The surface this nanobody covers is a patchwork of helices and loops on an Nlp family transcriptional regulator from Pseudovibrio, with exposed leucines lying among polar side chains. Every structure and binding outcome here is a computed prediction, with no measurement behind it.

The target sequence: MTHTREDDMDSAEILFLLRKAGRSYAFVDRTYTLPKGTAVNTARQPHPRGEQALAKVLGLSPLNIWPSRYDASTGERLSPQPLENYRTQRILAQRQNVTPDLTCEAAA

The starting nanobody: EVQLVESGGGLVQTGDSLRLSCAASGSDIEKNVAAWFRQAPGKQRELVARVIYGDKIYYADFAKVRFTISRDTAKQTVYLQMSSLRPEDTAVYYCAVFIFLDRYWGQGTQVTVSS

Residues are numbered sequentially along each chain, not by an antibody scheme. Each design was made from the best design so far and compared with it.

The first design put histidine in place of Val33 in CDR1 and isoleucine in place of Lys56 in CDR2. The valine had rested on target Leu63, and the lysine had formed a salt bridge with target Glu13. The pair greatly weakened predicted affinity. No reliable pose emerged, though a lost charge pair and crowding at position 33 were plausible causes.

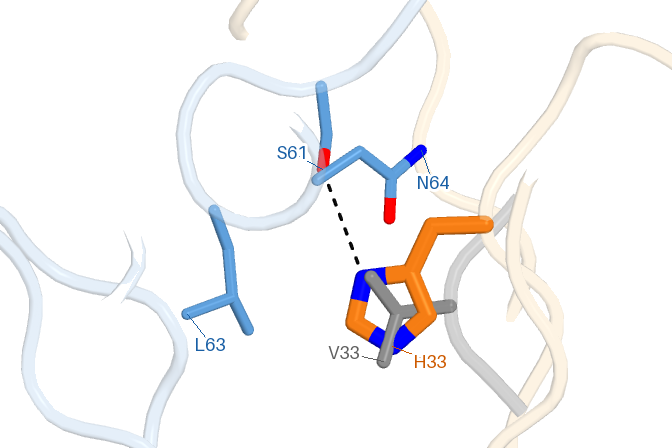
Histidine in place of Val33 is shown near target Ser61, Leu63 and Asn64, with the old side chain gray, the new one orange and target residues blue. Dashes in these pictures mark polar contacts in a single prediction; only those that persist from model to model count as bonds in the text.

Next came valine in place of both Tyr58 in CDR2 and Leu101 in CDR3. The tyrosine had touched target His3 and hydrogen-bonded to the Met1 backbone, while the leucine met target Pro62 and Tyr70. Carrying both, the binder was predicted to bind worse. Its placement was uncertain, but valine may have been too short at either site.

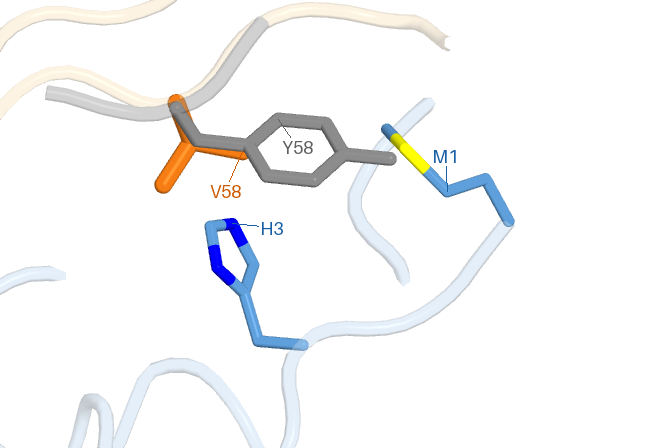
Valine in place of Tyr58 is shown with target Met1 and His3.

Another design put leucine in place of both Val33 and Lys56, the partners of target Leu63 and Glu13. With these, the modelled association seemed to deteriorate sharply. There was no trustworthy pose, although the design had again added bulk at one position and removed charge at the other.

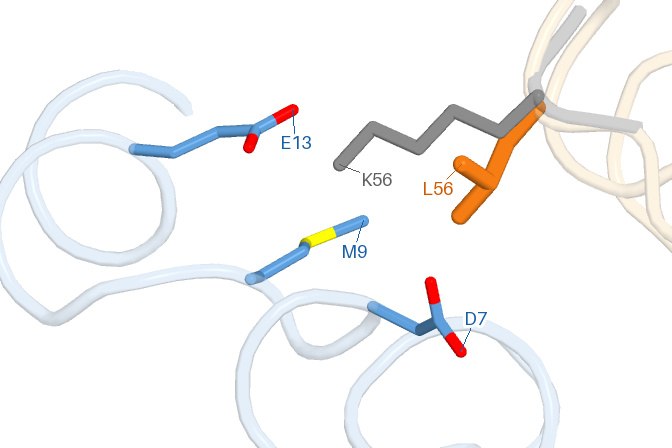
Leucine in place of Lys56 is overlaid on the earlier design's pose beside target Asp7, Met9 and Glu13.

Glutamate in place of Arg103 reversed the charge of a CDR3 residue that had hydrogen-bonded to the backbone of target Ser73 and leaned on Thr74. It made predicted binding much weaker. The pose was unresolved, but glutamate cannot donate a hydrogen bond to a backbone carbonyl and might repel it.

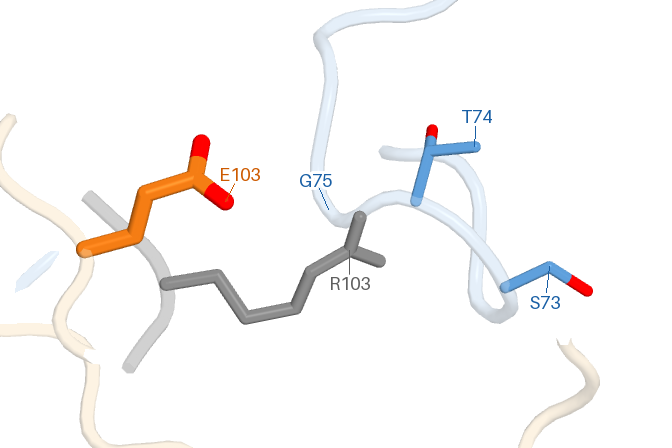
Glutamate in place of Arg103 is shown with target Ser73, Thr74 and Gly75.

Isoleucine in place of Arg103 offered the same target loop a hydrophobic side chain. It appeared detrimental to computed binding, though less so than glutamate. No dependable pose resulted, but both outcomes suggested that this loop preferred a hydrogen-bond donor.

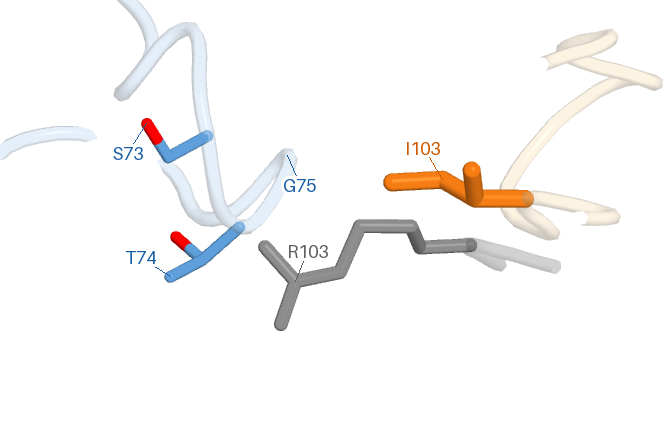
Isoleucine in place of Arg103 is shown with target Ser73, Thr74 and Gly75.

Aspartate in place of Asn32 came with leucine in place of Phe100. The CDR1 asparagine had only grazed target Asn64, whereas the CDR3 ring lay against target Gln52, Ala55, Lys56 and Pro62. Applied to this binder, the pair was predicted to harm binding. The geometry was unclear, though losing the ring's broad contact seemed the likelier cause.

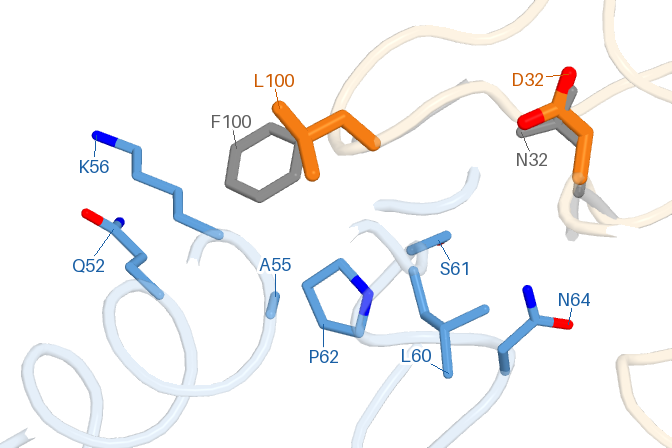
Leucine in place of Phe100 and aspartate in place of Asn32 are shown with target Gln52, Ala55, Lys56, Pro62 and Asn64.

Then came threonine in place of Asn32 and glutamine in place of Ile52, a CDR2 residue resting on target Asn64. They left predicted affinity about as it was. Threonine stayed marginal, and glutamine added a hydrogen bond to the target's Asn64 backbone, but binder Leu101 lost target Tyr70. Gains and losses may have cancelled, and the starting design stayed.

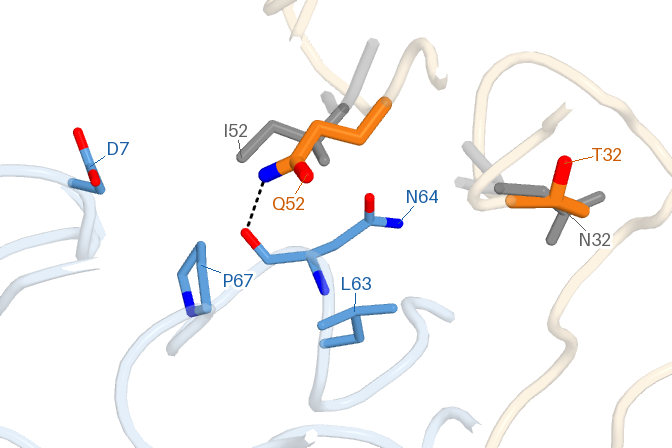
Glutamine in place of Ile52 and threonine in place of Asn32 are shown with target Asp7, Leu63, Asn64 and Pro67.

Proline in place of Val33 changed just the CDR1 residue sitting on target Leu63. Carrying it, the binder was predicted to bind better than the best design so far. Proline touched target Ser61 and Asn64 as well as Leu63, and binder Arg50 and Tyr58 gained hydrogen bonds to the target. Its compact ring probably fitted closely and may have steadied the loop. It was carried forward.

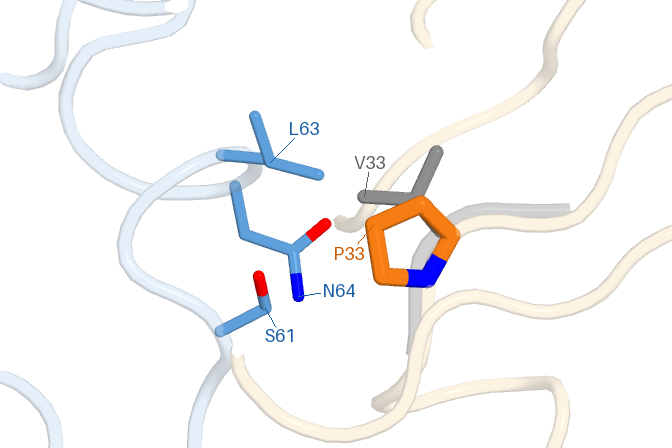
Proline in place of Val33 is shown with target Ser61, Leu63 and Asn64.

Arginine in place of Lys31 altered a CDR1 residue that lay on target Leu60 and bonded through its backbone to target Asn64. With it, the modelled association seemed to hold. Arginine kept those contacts and added hydrogen bonds to the backbone of target Leu58 and Gly59, perhaps merely replacing bonds to water. Lysine stayed.

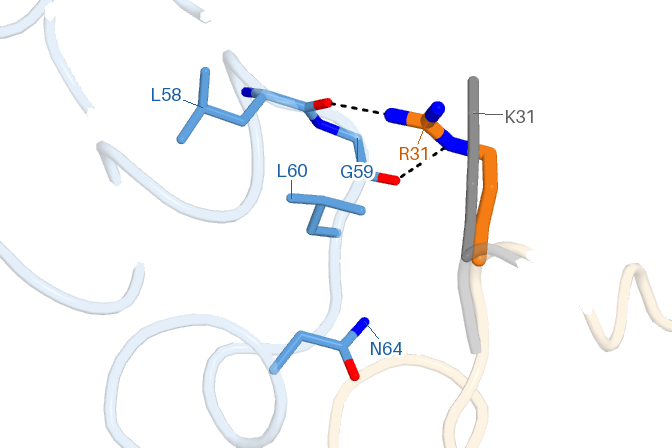
Arginine in place of Lys31 is shown with target Leu58, Gly59, Leu60 and Asn64.

In CDR2, asparagine in place of Tyr53 accompanied arginine in place of Tyr58. The first ring had covered target Met9, Leu60 and Asn64, and the second target His3 and Asp7. The replacements made predicted binding weaker. Asparagine hydrogen-bonded to the target backbone and arginine formed a salt bridge with target Asp7, but these apparently could not repay the lost hydrophobic packing.

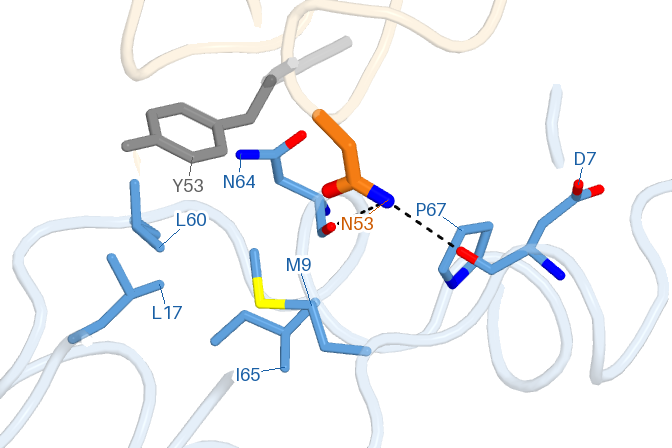
Asparagine in place of Tyr53 is shown with target Asp7, Met9, Leu60 and Asn64.

The next design had methionine in place of Ala34, a CDR1 residue without steady target contact, and phenylalanine in place of Tyr53, over target Met9, Leu60 and Asn64. The pair appeared beneficial to computed binding, and both were kept. Phenylalanine preserved the tyrosine's contacts and methionine made no steady ones, so the contacts explained little. Shedding a hydroxyl beside hydrophobic residues may have helped, as might better packing within the nanobody.

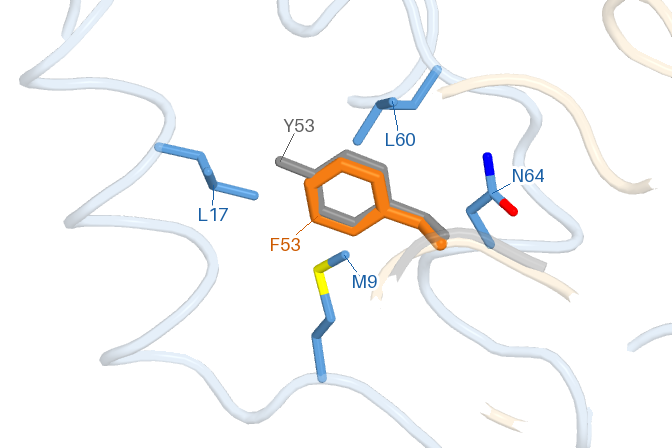
Phenylalanine in place of Tyr53 is shown with target Met9, Leu17, Leu60 and Asn64.

Arginine in place of Lys31 returned on this new background, where lysine still lay on target Leu60. Applied here, it was predicted to be neutral for binding. The same bonds to target Leu58 and Gly59 formed without evident benefit, and it was not kept.

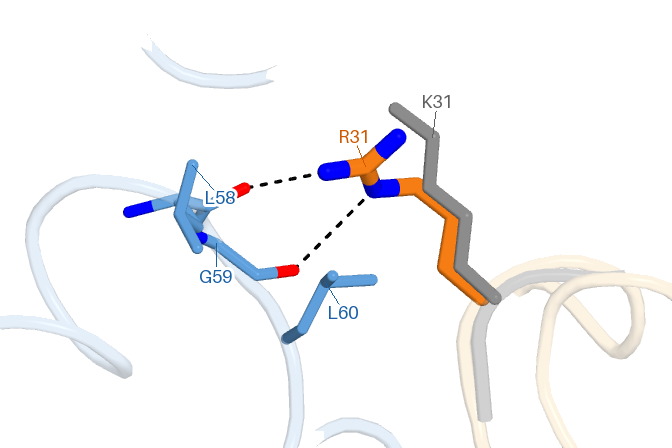
Arginine in place of Lys31 is shown with target Leu58, Gly59 and Leu60.

Threonine in place of Ile57 was paired with tryptophan in place of Phe98. The CDR2 isoleucine had no lasting target contact, while the CDR3 phenylalanine touched target Leu63 and Gly75. Together they greatly improved predicted affinity, and both were carried forward. Tryptophan stayed on target Leu63, pressed against Thr74 and hydrogen-bonded to its backbone. A larger ring bearing an NH donor was the likelier explanation, since binder Thr57 remained off the interface, but neither replacement was tried alone.

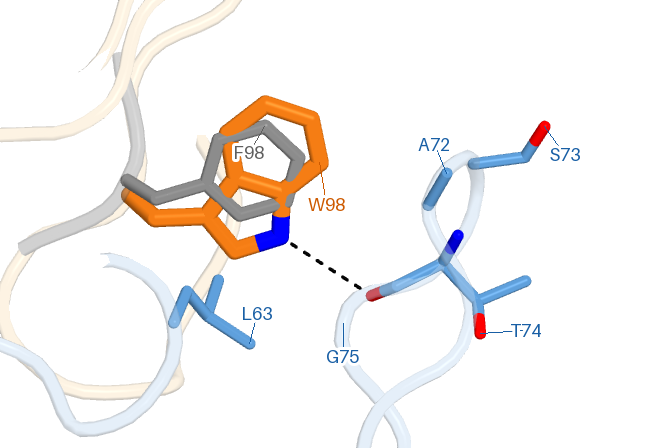
Tryptophan in place of Phe98 is shown with target Leu63 and the loop from Ala72 to Gly75.

Asparagine in place of Lys56 and valine in place of Tyr59 followed in CDR2. By now the lysine only brushed target Asp7, Met9 and Glu13, and the tyrosine skimmed target Met1. Carrying both, the binder was predicted to bind far worse. Neither new residue made firm contact, and binder Trp98 lost its hydrogen bond. Such light original contacts hardly explained the drop, though lysine may have attracted the acidic residues from a distance.

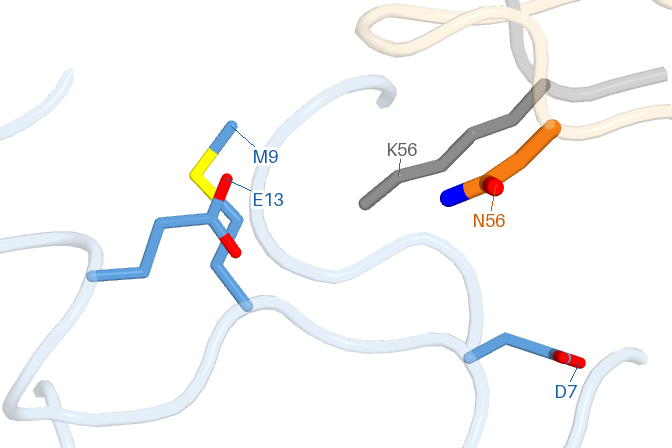
Asparagine in place of Lys56 is shown with target Asp7, Met9 and Glu13.

Valine in place of Tyr59 was also tried with threonine in place of Pro33, whose ring nestled against target Ser61, Leu63 and Asn64. With these, the modelled association seemed to deteriorate. Threonine hydrogen-bonded to target Asn64 but gave up proline's packing, probably a poor trade, although the valine could also have contributed.

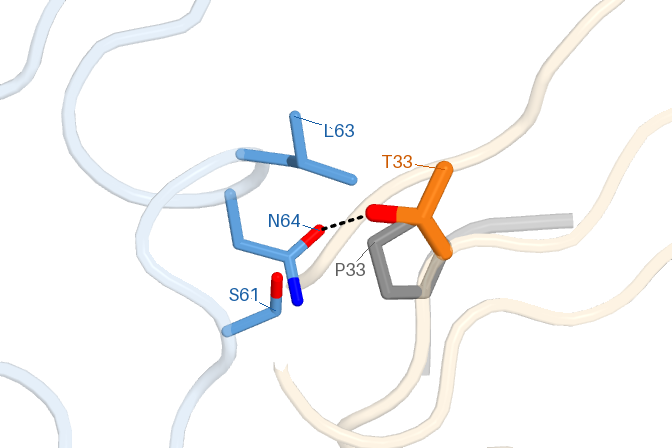
Threonine in place of Pro33 is shown with target Ser61, Leu63 and Asn64.

Another design put tyrosine in place of both Arg50 and Trp98. The CDR2 arginine had touched target Met1 and Ala72 and bonded to His3, while tryptophan held target Leu63 and Thr74. This made predicted binding weaker. Binder Tyr50 kept the arginine's partners, but Tyr98 bonded to the backbone of target Ala72 instead of Thr74, and binder Leu101 left target Leu63 and Tyr70. CDR3 may have been seated less well.

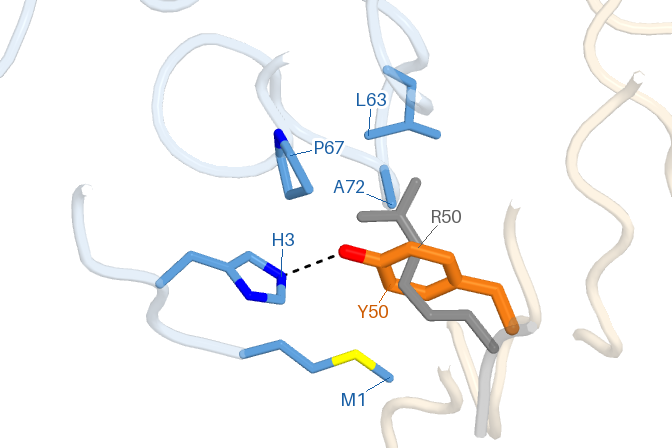
Tyrosine in place of Arg50 is shown with target Met1, His3, Leu63 and Ala72.

Histidine in place of Pro33 and glycine in place of Ile52 changed two residues that lay against target Asn64. The pair appeared strongly detrimental to computed binding. Histidine touched target Leu63 and bonded to Asn64, but glycine scarcely reached the target, and binder Trp98 lost its hydrogen bond. The close fit around target Asn64 had probably loosened.

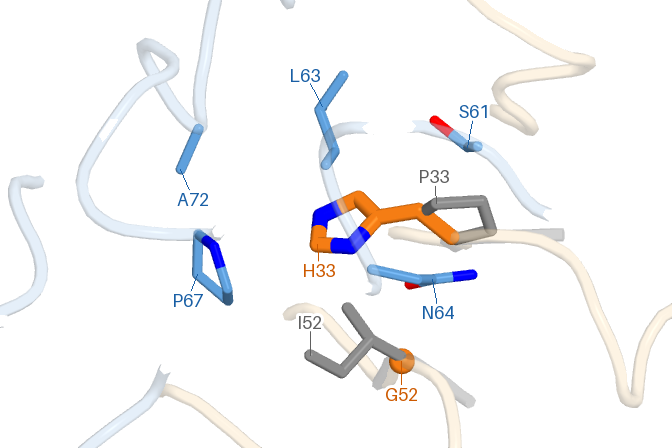
Histidine in place of Pro33 and glycine in place of Ile52 are shown with target Ser61, Leu63, Asn64 and Pro67.

The best design overall carried Pro33, Met34, Phe53, Thr57 and Trp98. It had a confidently modelled interface and was predicted to bind far better than the start.

Its sequence: EVQLVESGGGLVQTGDSLRLSCAASGSDIEKNPMAWFRQAPGKQRELVARVIFGDKTYYADFAKVRFTISRDTAKQTVYLQMSSLRPEDTAVYYCAVWIFLDRYWGQGTQVTVSS

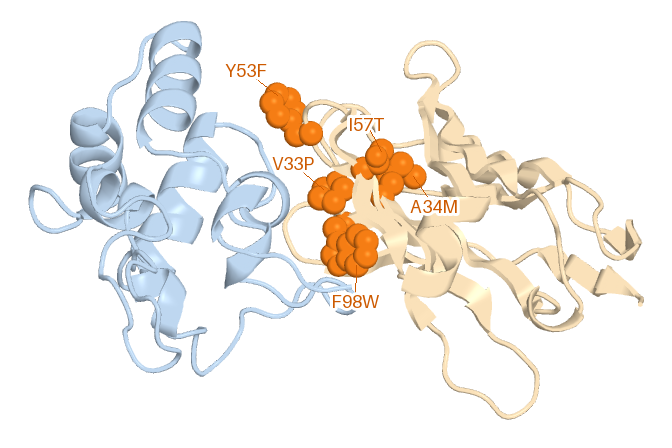
The whole final complex is shown with the target pale blue, the binder pale orange and the side chains that differ from the start as orange spheres.

The predictions favored close packing along the target's stretch from Leu60 to Asn64, supplied by a compact proline at binder position 33, aromatic rings at 53 and 100, and leucine at 101. Facing the backbone of target Ser73 and Thr74, they favored large hydrogen-bond donors: tryptophan at 98 and arginine at 103. They also supported keeping binder Arg50, Lys56 and Tyr58 near the target's N-terminal region, though that evidence, like most here, came from paired replacements. Designs that shrank the aromatic side chains, put bulk at 33, or removed the positive charge at 56 or 103 were all predicted to bind worse, and extra hydrogen bonds at 31 or 52 brought no clear gain.